# Nanobody design against a nuclear transport factor 2 family protein

The target is a nuclear transport factor 2 family protein from Propionibacteriales.

Target sequence: MEAAVNKQAAINGYAAFSAMDPEAAMKDISDSILWVVGGNNLLTGEYVGKQAVGDLWMKIVEKGFKTTPREFIAEGDKVVVLCDTELDGELGQTADVLSYDAEGKLVRFDTFGDEAVLDRVFPI

Starting nanobody, numbered sequentially rather than by an antibody scheme: QVQLQESGGGLVQPGGSLRLSCAASGSISDFLNIGWYRQPPGKQREWVATIYVTGITEYADSVKGRFAISRDNAKNTVYLQMNDLKPEDTAVYYCNAESFLSNSWGQGTQVTVSS

Structure prediction before any mutation:
Amino acid sequence: MEAAVNKQAAINGYAAFSAMDPEAAMKDISDSILWVVGGNNLLTGEYVGKQAVGDLWMKIVEKGFKTTPREFIAEGDKVVVLCDTELDGELGQTADVLSYDAEGKLVRFDTFGDEAVLDRVFPI
Amino acid sequence: QVQLQESGGGLVQPGGSLRLSCAASGSISDFLNIGWYRQPPGKQREWVATIYVTGITEYADSVKGRFAISRDNAKNTVYLQMNDLKPEDTAVYYCNAESFLSNSWGQGTQVTVSS
Repeated sequence: MEAAVNKQAAINGYAAFSAMDPEAAMKDISDSILWVVGGNNLLTGEYVGKQAVGDLWMKIVEKGFKTTPREFIAEGDKVVVLCDTELDGELGQTADVLSYDAEGKLVRFDTFGDEAVLDRVFPI
Repeated sequence: QVQLQESGGGLVQPGGSLRLSCAASGSISDFLNIGWYRQPPGKQREWVATIYVTGITEYADSVKGRFAISRDNAKNTVYLQMNDLKPEDTAVYYCNAESFLSNSWGQGTQVTVSS
């Protein structure tokens, strides 16, 4: 969709996730979502579809995951979100890259900067 | 899709106690949050208490210190212990469970606090 529309969808999604509002958090997510987790940990891999993403989200929320977006940068079909994070009491920072389709649905999520924290919290 | 069934309602005198139960047809650890809501006679439904998958609990100001929400994962049941009950606590109490993909409500149980 247009960059401004994608940016607003991202803002709404992060706000809904932080408010623990699961329906609103899933509202703009495509049924064909690809969510990528890097690193070398129990969560490492690709999560396809809303069910897999919801299951992933439950695991990180159980470990006290919080994310505070500091800046949303939108261009074309992508939004980059710079976040301060907390997971299992460990503070961190991420750059999240969100890719949107022509209908304004999130079709891909990549995050960078969290691998060391994920490896420690979800050890193999 | 999970079914929720409330129980434990009834008639109680002011100052009394009741324990409500919300039994789920599936695992309650699959939900992000489970909460109690109530609808007083002639009023809108209002939030009472929530327990999160993390174990954190939250309460409406009107019930803090008197009500306690808890869960028993082995029984797939969430409880609302209601102490020092007042006439204004009279309502139908509903259980709600949310995950990222579902939102389920029970059918409600009547609590009546009357002299």

Every structure and binding effect described here is a computed prediction, and none has been measured.

## 1. F31I

Q: The starting nanobody is the first reference, and its placement on the target is too uncertain to assign contacts. Does F31I, in its CDR1, bring about stronger predicted binding?

A: No, predicted binding weakens. Isoleucine replaces an aromatic ring with a smaller, branched group, but the placement stays uncertain, so contacts cannot explain the loss.

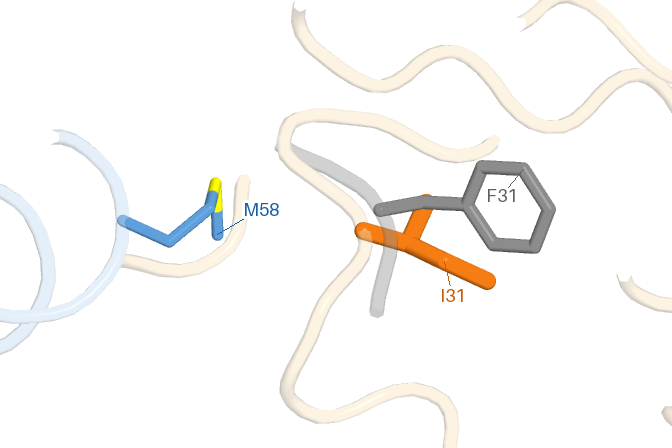
F31I near target M58, with the old side chain gray, the new one orange and target residues blue. These views use one predicted model apiece and draw its polar contacts as dashes; the description keeps to bonds found in a majority of the models.

## 2. S99L

Q: Binder S99, in CDR3, also has no reliable contacts. Can we order S99L without worrying about a predicted loss of binding?

A: No, binding is expected to drop. Trading a small hydroxyl group for a larger hydrophobic one does not settle the nanobody on the target, and the cause of the drop is unclear.

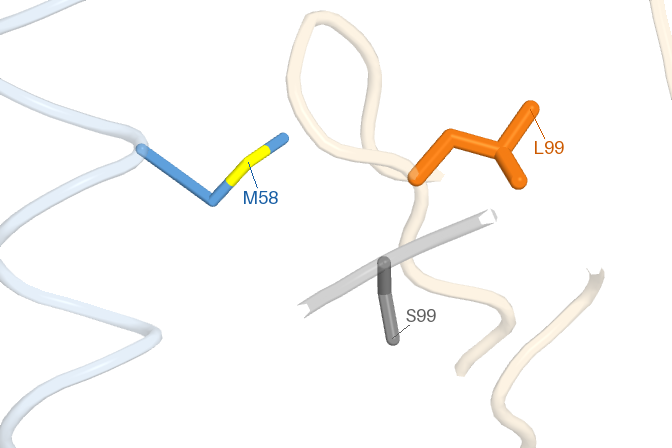
S99L beside target M58.

## 3. D30L and L101M

Q: Neither D30 in the binder's CDR1 nor L101 in its CDR3 has known partners. Do D30L and L101M leave predicted binding unchanged?

A: Yes, roughly unchanged. L30 grazes target M58, while M101 rests against target M26, K50 and Q51. These contacts bring no net gain, and the starting design remains the reference.

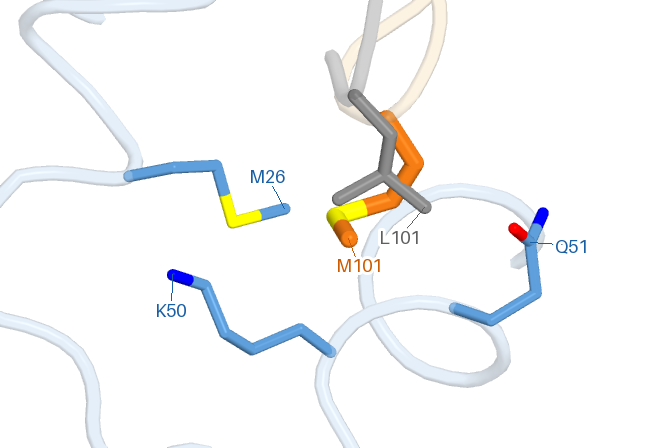
L101M with target M26, K50 and Q51.

## 4. F100L

Q: Binder F100 gives CDR3 an aromatic ring, as yet without dependable contacts. Does F100L compromise predicted binding?

A: Yes, predicted binding is compromised. Leucine is still hydrophobic but lacks the broad, flat face. That may matter, though the model offers no trustworthy placement to check it against.

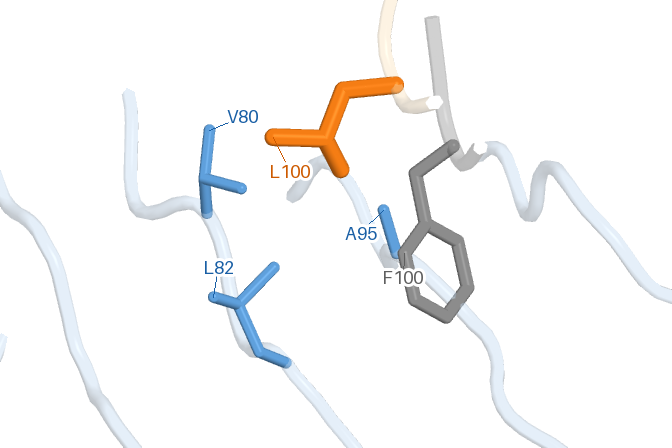
F100L with target V80, L82 and A95, the old binder laid onto the new pose.

## 5. N33L

Q: Binder N33 is a polar residue at the end of CDR1, with no established partners. How does N33L change predicted affinity?

A: It raises predicted affinity, and this design becomes the reference. The nanobody now has a credible pose, with L33 lightly touching target M20 and P22. A nonpolar side chain suits those neighbors, but the contact is so light that leucine may work mainly by positioning the loop.

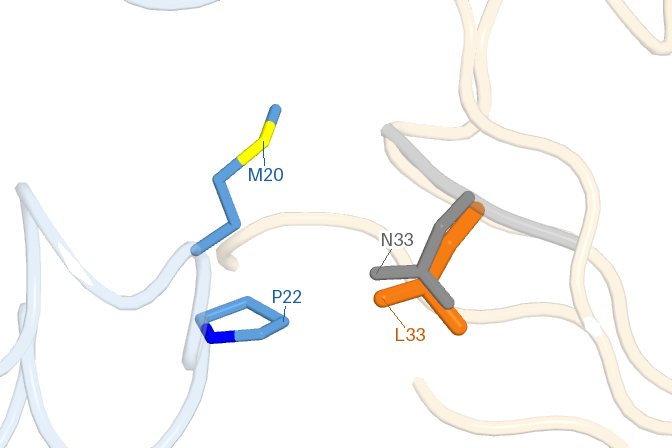
N33L with target M20 and P22.

## 6. V53I and S99D

Q: Binder V53, in CDR2, lies against target M58 and E62, while S99 brushes target P22. Do V53I and S99D weaken or strengthen the modelled association?

A: They do neither, so the reference stays. I53 keeps the E62 contact without M58, and D99 brushes P22 as serine did. Both changes may be tolerated, or their effects may cancel.

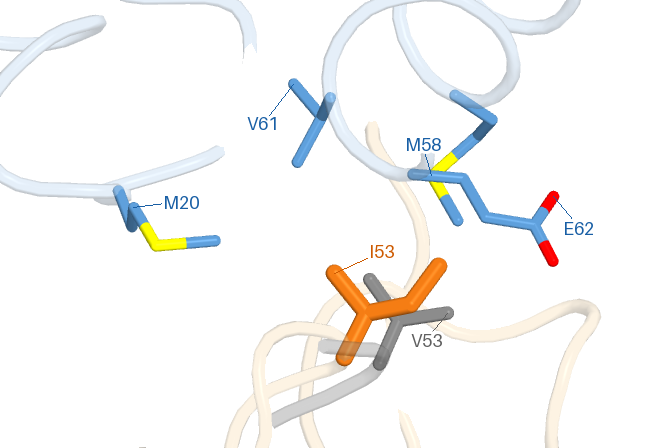
V53I with target M20, M58, V61 and E62.

## 7. L32I and L33S

Q: In CDR1, binder L32 nestles against target M20, P22 and M58, and L33 touches the first two lightly. Do L32I and L33S bring about stronger predicted binding?

A: No, predicted binding weakens sharply, and the pose becomes unreliable. Isoleucine branches closer to the backbone, and serine removes nonpolar surface. Either could disturb the fit to this hydrophobic patch.

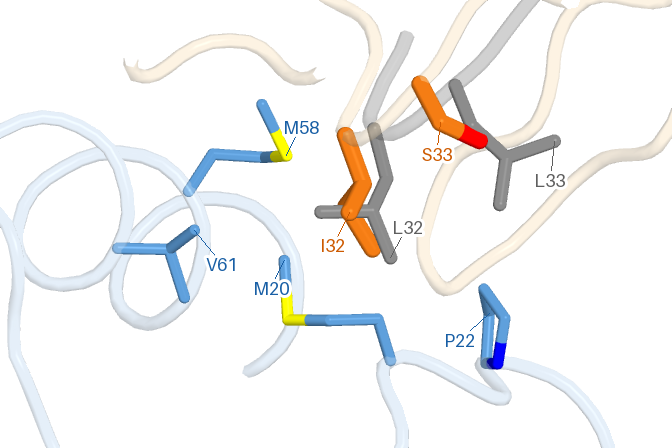
L32I and L33S with target M20, P22, M58 and V61.

## 8. F100V

Q: Binder F100 now sits among target F17, P22, A25, M26, G54, W57 and M58. Can we order F100V without worrying about a predicted loss of binding?

A: No, binding is expected to drop steeply, and no dependable pose survives. These largely helical target residues form a hydrophobic pocket that valine is probably too short to fill. The earlier loss with leucine fits the same reading.

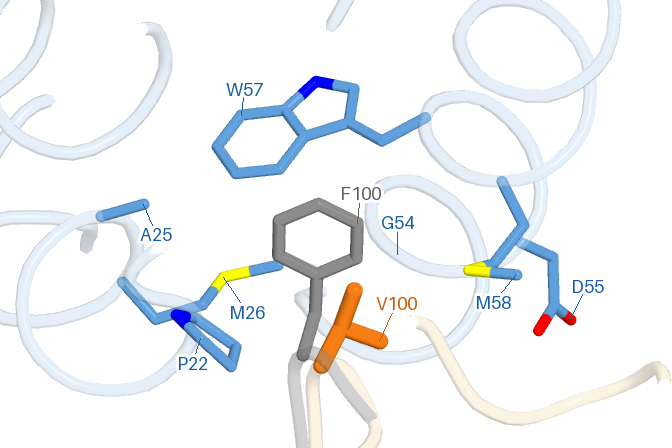
F100V laid onto the earlier design's pose, with target P22, A25, M26, G54, D55, W57 and M58.

## 9. L101I

Q: Binder L101 leans on target M26, K50 and Q51. Does L101I leave predicted binding unchanged?

A: No, predicted binding goes up, and I101 is carried forward. It keeps K50 and Q51, whose side chains offer nonpolar stems, though M26 drops away in this model. The contacts do not explain the gain; branching near the backbone may steady CDR3.

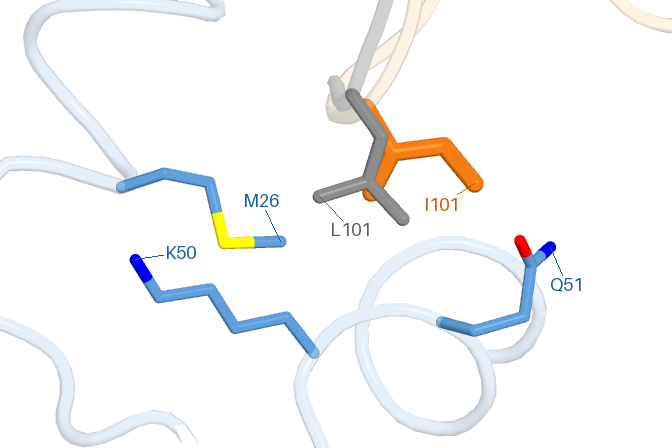
L101I with target M26, K50 and Q51.

## 10. S29Y

Q: Binder S29, in CDR1, only skims target M58 and E62. Does S29Y compromise predicted binding?

A: Yes, predicted binding suffers. Y29 presses against target E62, and binder L32 gains packing against target M58, so added contact is no guarantee of improvement. A bulky ring may be awkward at this edge of the site.

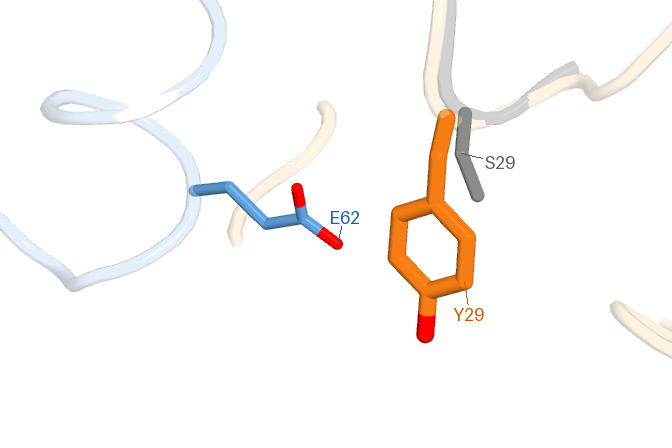
S29Y with target E62.

## 11. V53I and F100W

Q: In the current reference, binder V53 meets target M58, and F100 occupies the hydrophobic pocket. How do V53I and F100W change predicted affinity?

A: They raise predicted affinity, and both enter the reference. W100 contacts target F17, P22, A25, G54, W57 and M58, but not M26, while I53 shifts to target E62. Binder L32 gains packing on target M58, and binder E98 loses its packing on target P22. The larger ring plausibly fills the pocket better, and V53I brought no gain alongside S99D, but neither substitution is tested alone.

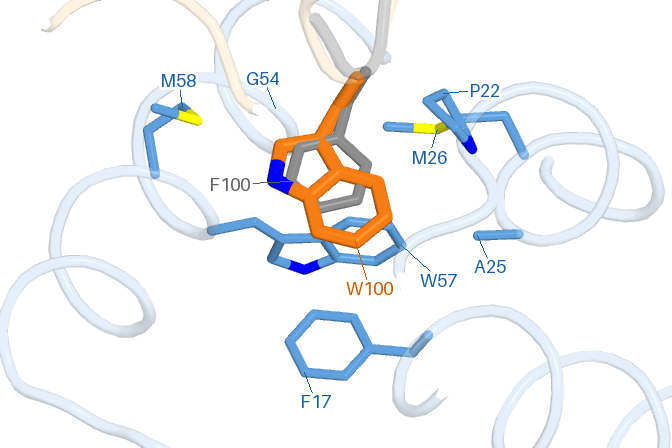
F100W with target F17, P22, A25, M26, G54, W57 and M58.

## 12. Y52K

Q: Binder Y52, in CDR2, rests on target M20. Does Y52K weaken or strengthen the modelled association?

A: It does neither, and the reference keeps tyrosine. K52 also rests on M20, suggesting that lysine's hydrocarbon stem can stand in for the ring.

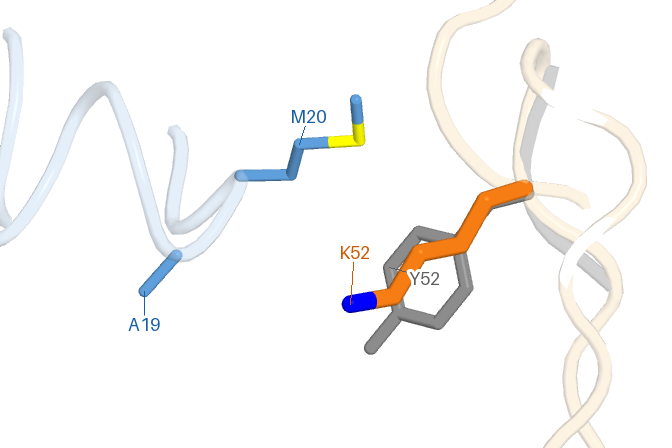
Y52K with target A19 and M20.

## 13. S29N, Y52K, E98K and S99N

Q: Binder S29 skims target M58 and E62, Y52 rests on target M20, and E98 and S99 in CDR3 graze target P22. Do S29N, Y52K, E98K and S99N bring about stronger predicted binding?

A: Yes, stronger binding is predicted, and all four are carried forward. N29 and K52 keep their predecessors' contacts, K98 has no lasting partner, and N99 now lies against target M58. That contact may help, as may added positive charge facing an acidic target. Y52K alone was neutral, and no single substitution can take the credit.

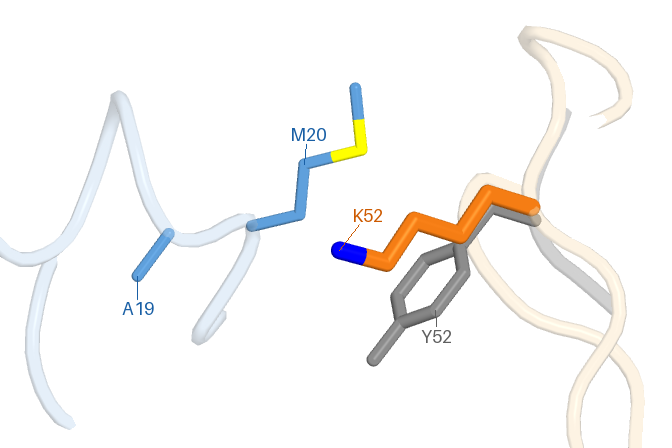
Y52K with target A19 and M20.

## 14. N29S, L33N, W100F and I101L

Q: Binder N29 lightly touches target M58 and E62, and L33 grazes target M20 and P22. W100 fills the pocket, while I101 here meets target M26, K50 and Q51. Can we order N29S, L33N, W100F and I101L without worrying about a predicted loss of binding?

A: No, binding is expected to fall sharply. S29 grazes only E62, and N33 forms a hydrogen bond to the M20 backbone. F100 regains target M26 but loses G54, and L101 keeps the same partners. Binder D30 also comes close to target E62, pairing negative charges. The hydrogen bond apparently cannot offset that repulsion and the undoing of earlier gains, though the individual costs are unknown.

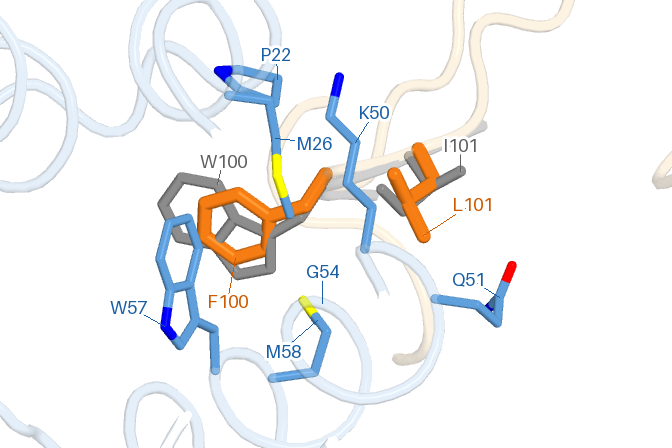
W100F and I101L with target P22, M26, K50, Q51, G54, W57 and M58.

## 15. L32F and I53V

Q: Binder L32 sits against target M20, P22 and M58, and I53 against target E62. Do L32F and I53V leave predicted binding unchanged?

A: No, predicted binding goes far down. F32 keeps leucine's partners, V53 only brushes target V61 and E62, and binder I101 loses target M26. Valine served at 53 in earlier references, so a ring crowding the patch is a plausible cause, but the pair is not separated.

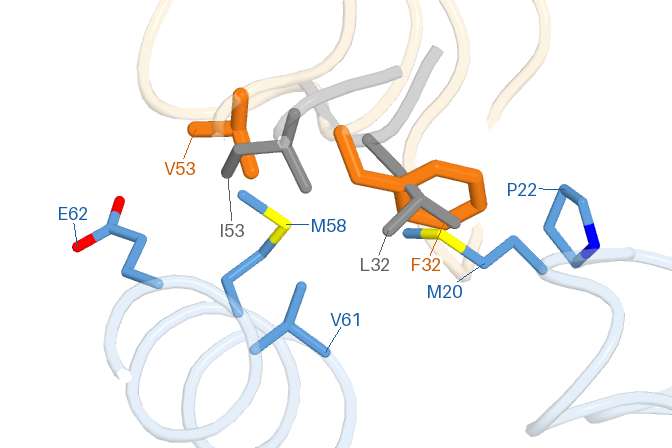
L32F and I53V with target M20, P22, M58, V61 and E62.

## 16. F31Y and L32M

Q: Binder F31 makes glancing contact with target M58, beside L32 on its hydrophobic patch. Do F31Y and L32M compromise predicted binding?

A: Yes, predicted binding declines. Both new residues keep the old partners, and binder L33 settles more closely on target M20, so contacts do not explain the loss. Methionine's flexibility or tyrosine's added hydroxyl could carry a cost.

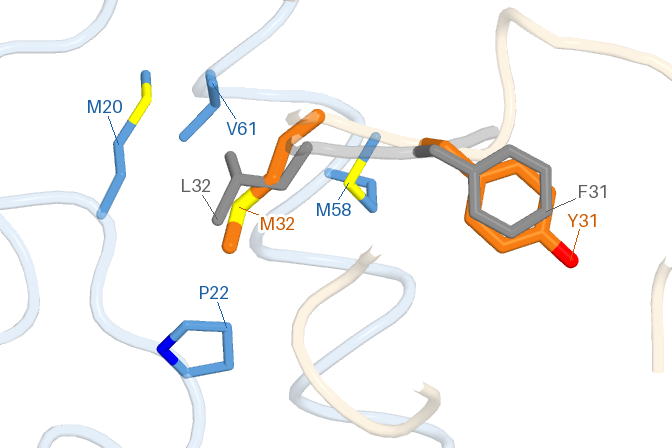
L32M and F31Y with target M20, P22, M58 and V61.

## 17. W100M and N103Y

Q: Binder W100 occupies the pocket, while N103, further along CDR3, makes no sustained target contact. How do W100M and N103Y change predicted affinity?

A: They lower predicted affinity greatly, leaving no reliable pose. Losing the aromatic ring is the likelier cause, given the results with leucine and valine at 100, although Y103 may contribute.

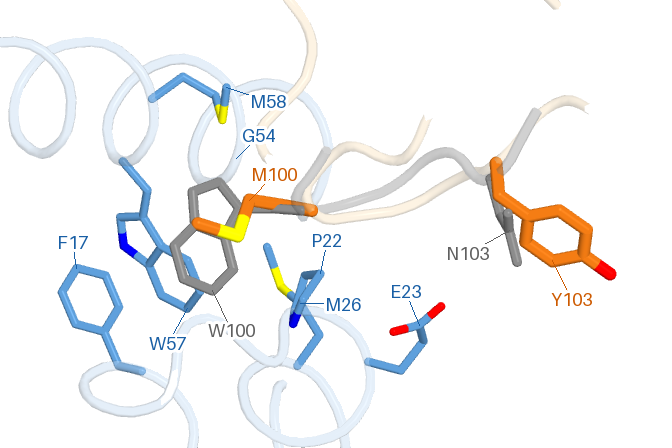
W100M and N103Y with target F17, P22, E23, M26, G54, W57 and M58.

## What this target wants from a binder

Design 13 is the best overall, carrying S29N, N33L, Y52K, V53I, E98K, S99N, F100W and L101I. Its predicted binding is far better than the start's, and its modelled interface is moderately confident.

Final sequence: QVQLQESGGGLVQPGGSLRLSCAASGSINDFLLIGWYRQPPGKQREWVATIKITGITEYADSVKGRFAISRDNAKNTVYLQMNDLKPEDTAVYYCNAKNWISNSWGQGTQVTVSS

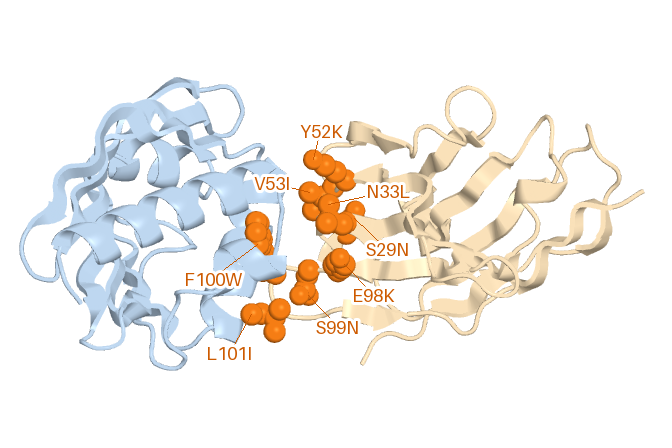
The final complex, with the target pale blue, the binder pale orange and side chains that differ from the start as orange spheres.

The predictions favor a large aromatic at binder position 100, with tryptophan in the best design, filling the pocket around target F17, P22, A25, G54, W57 and M58. Beside it, they favor isoleucine at 101 against target M26, K50 and Q51. In CDR1, they favor leucine at 32 on target M20, P22 and M58, supported by leucine at 33.

Around this core, binder position 52 accepts tyrosine or lysine against target M20. I53 on target E62 and N99 on target M58 complete the interface, though their benefits appear only in combinations.

The predictions argue against nonaromatic residues at 100, small polar residues at 33 and tyrosine at 29. They also suggest keeping F31 and L32, since every design that replaces either fares worse, though L32 is never changed alone.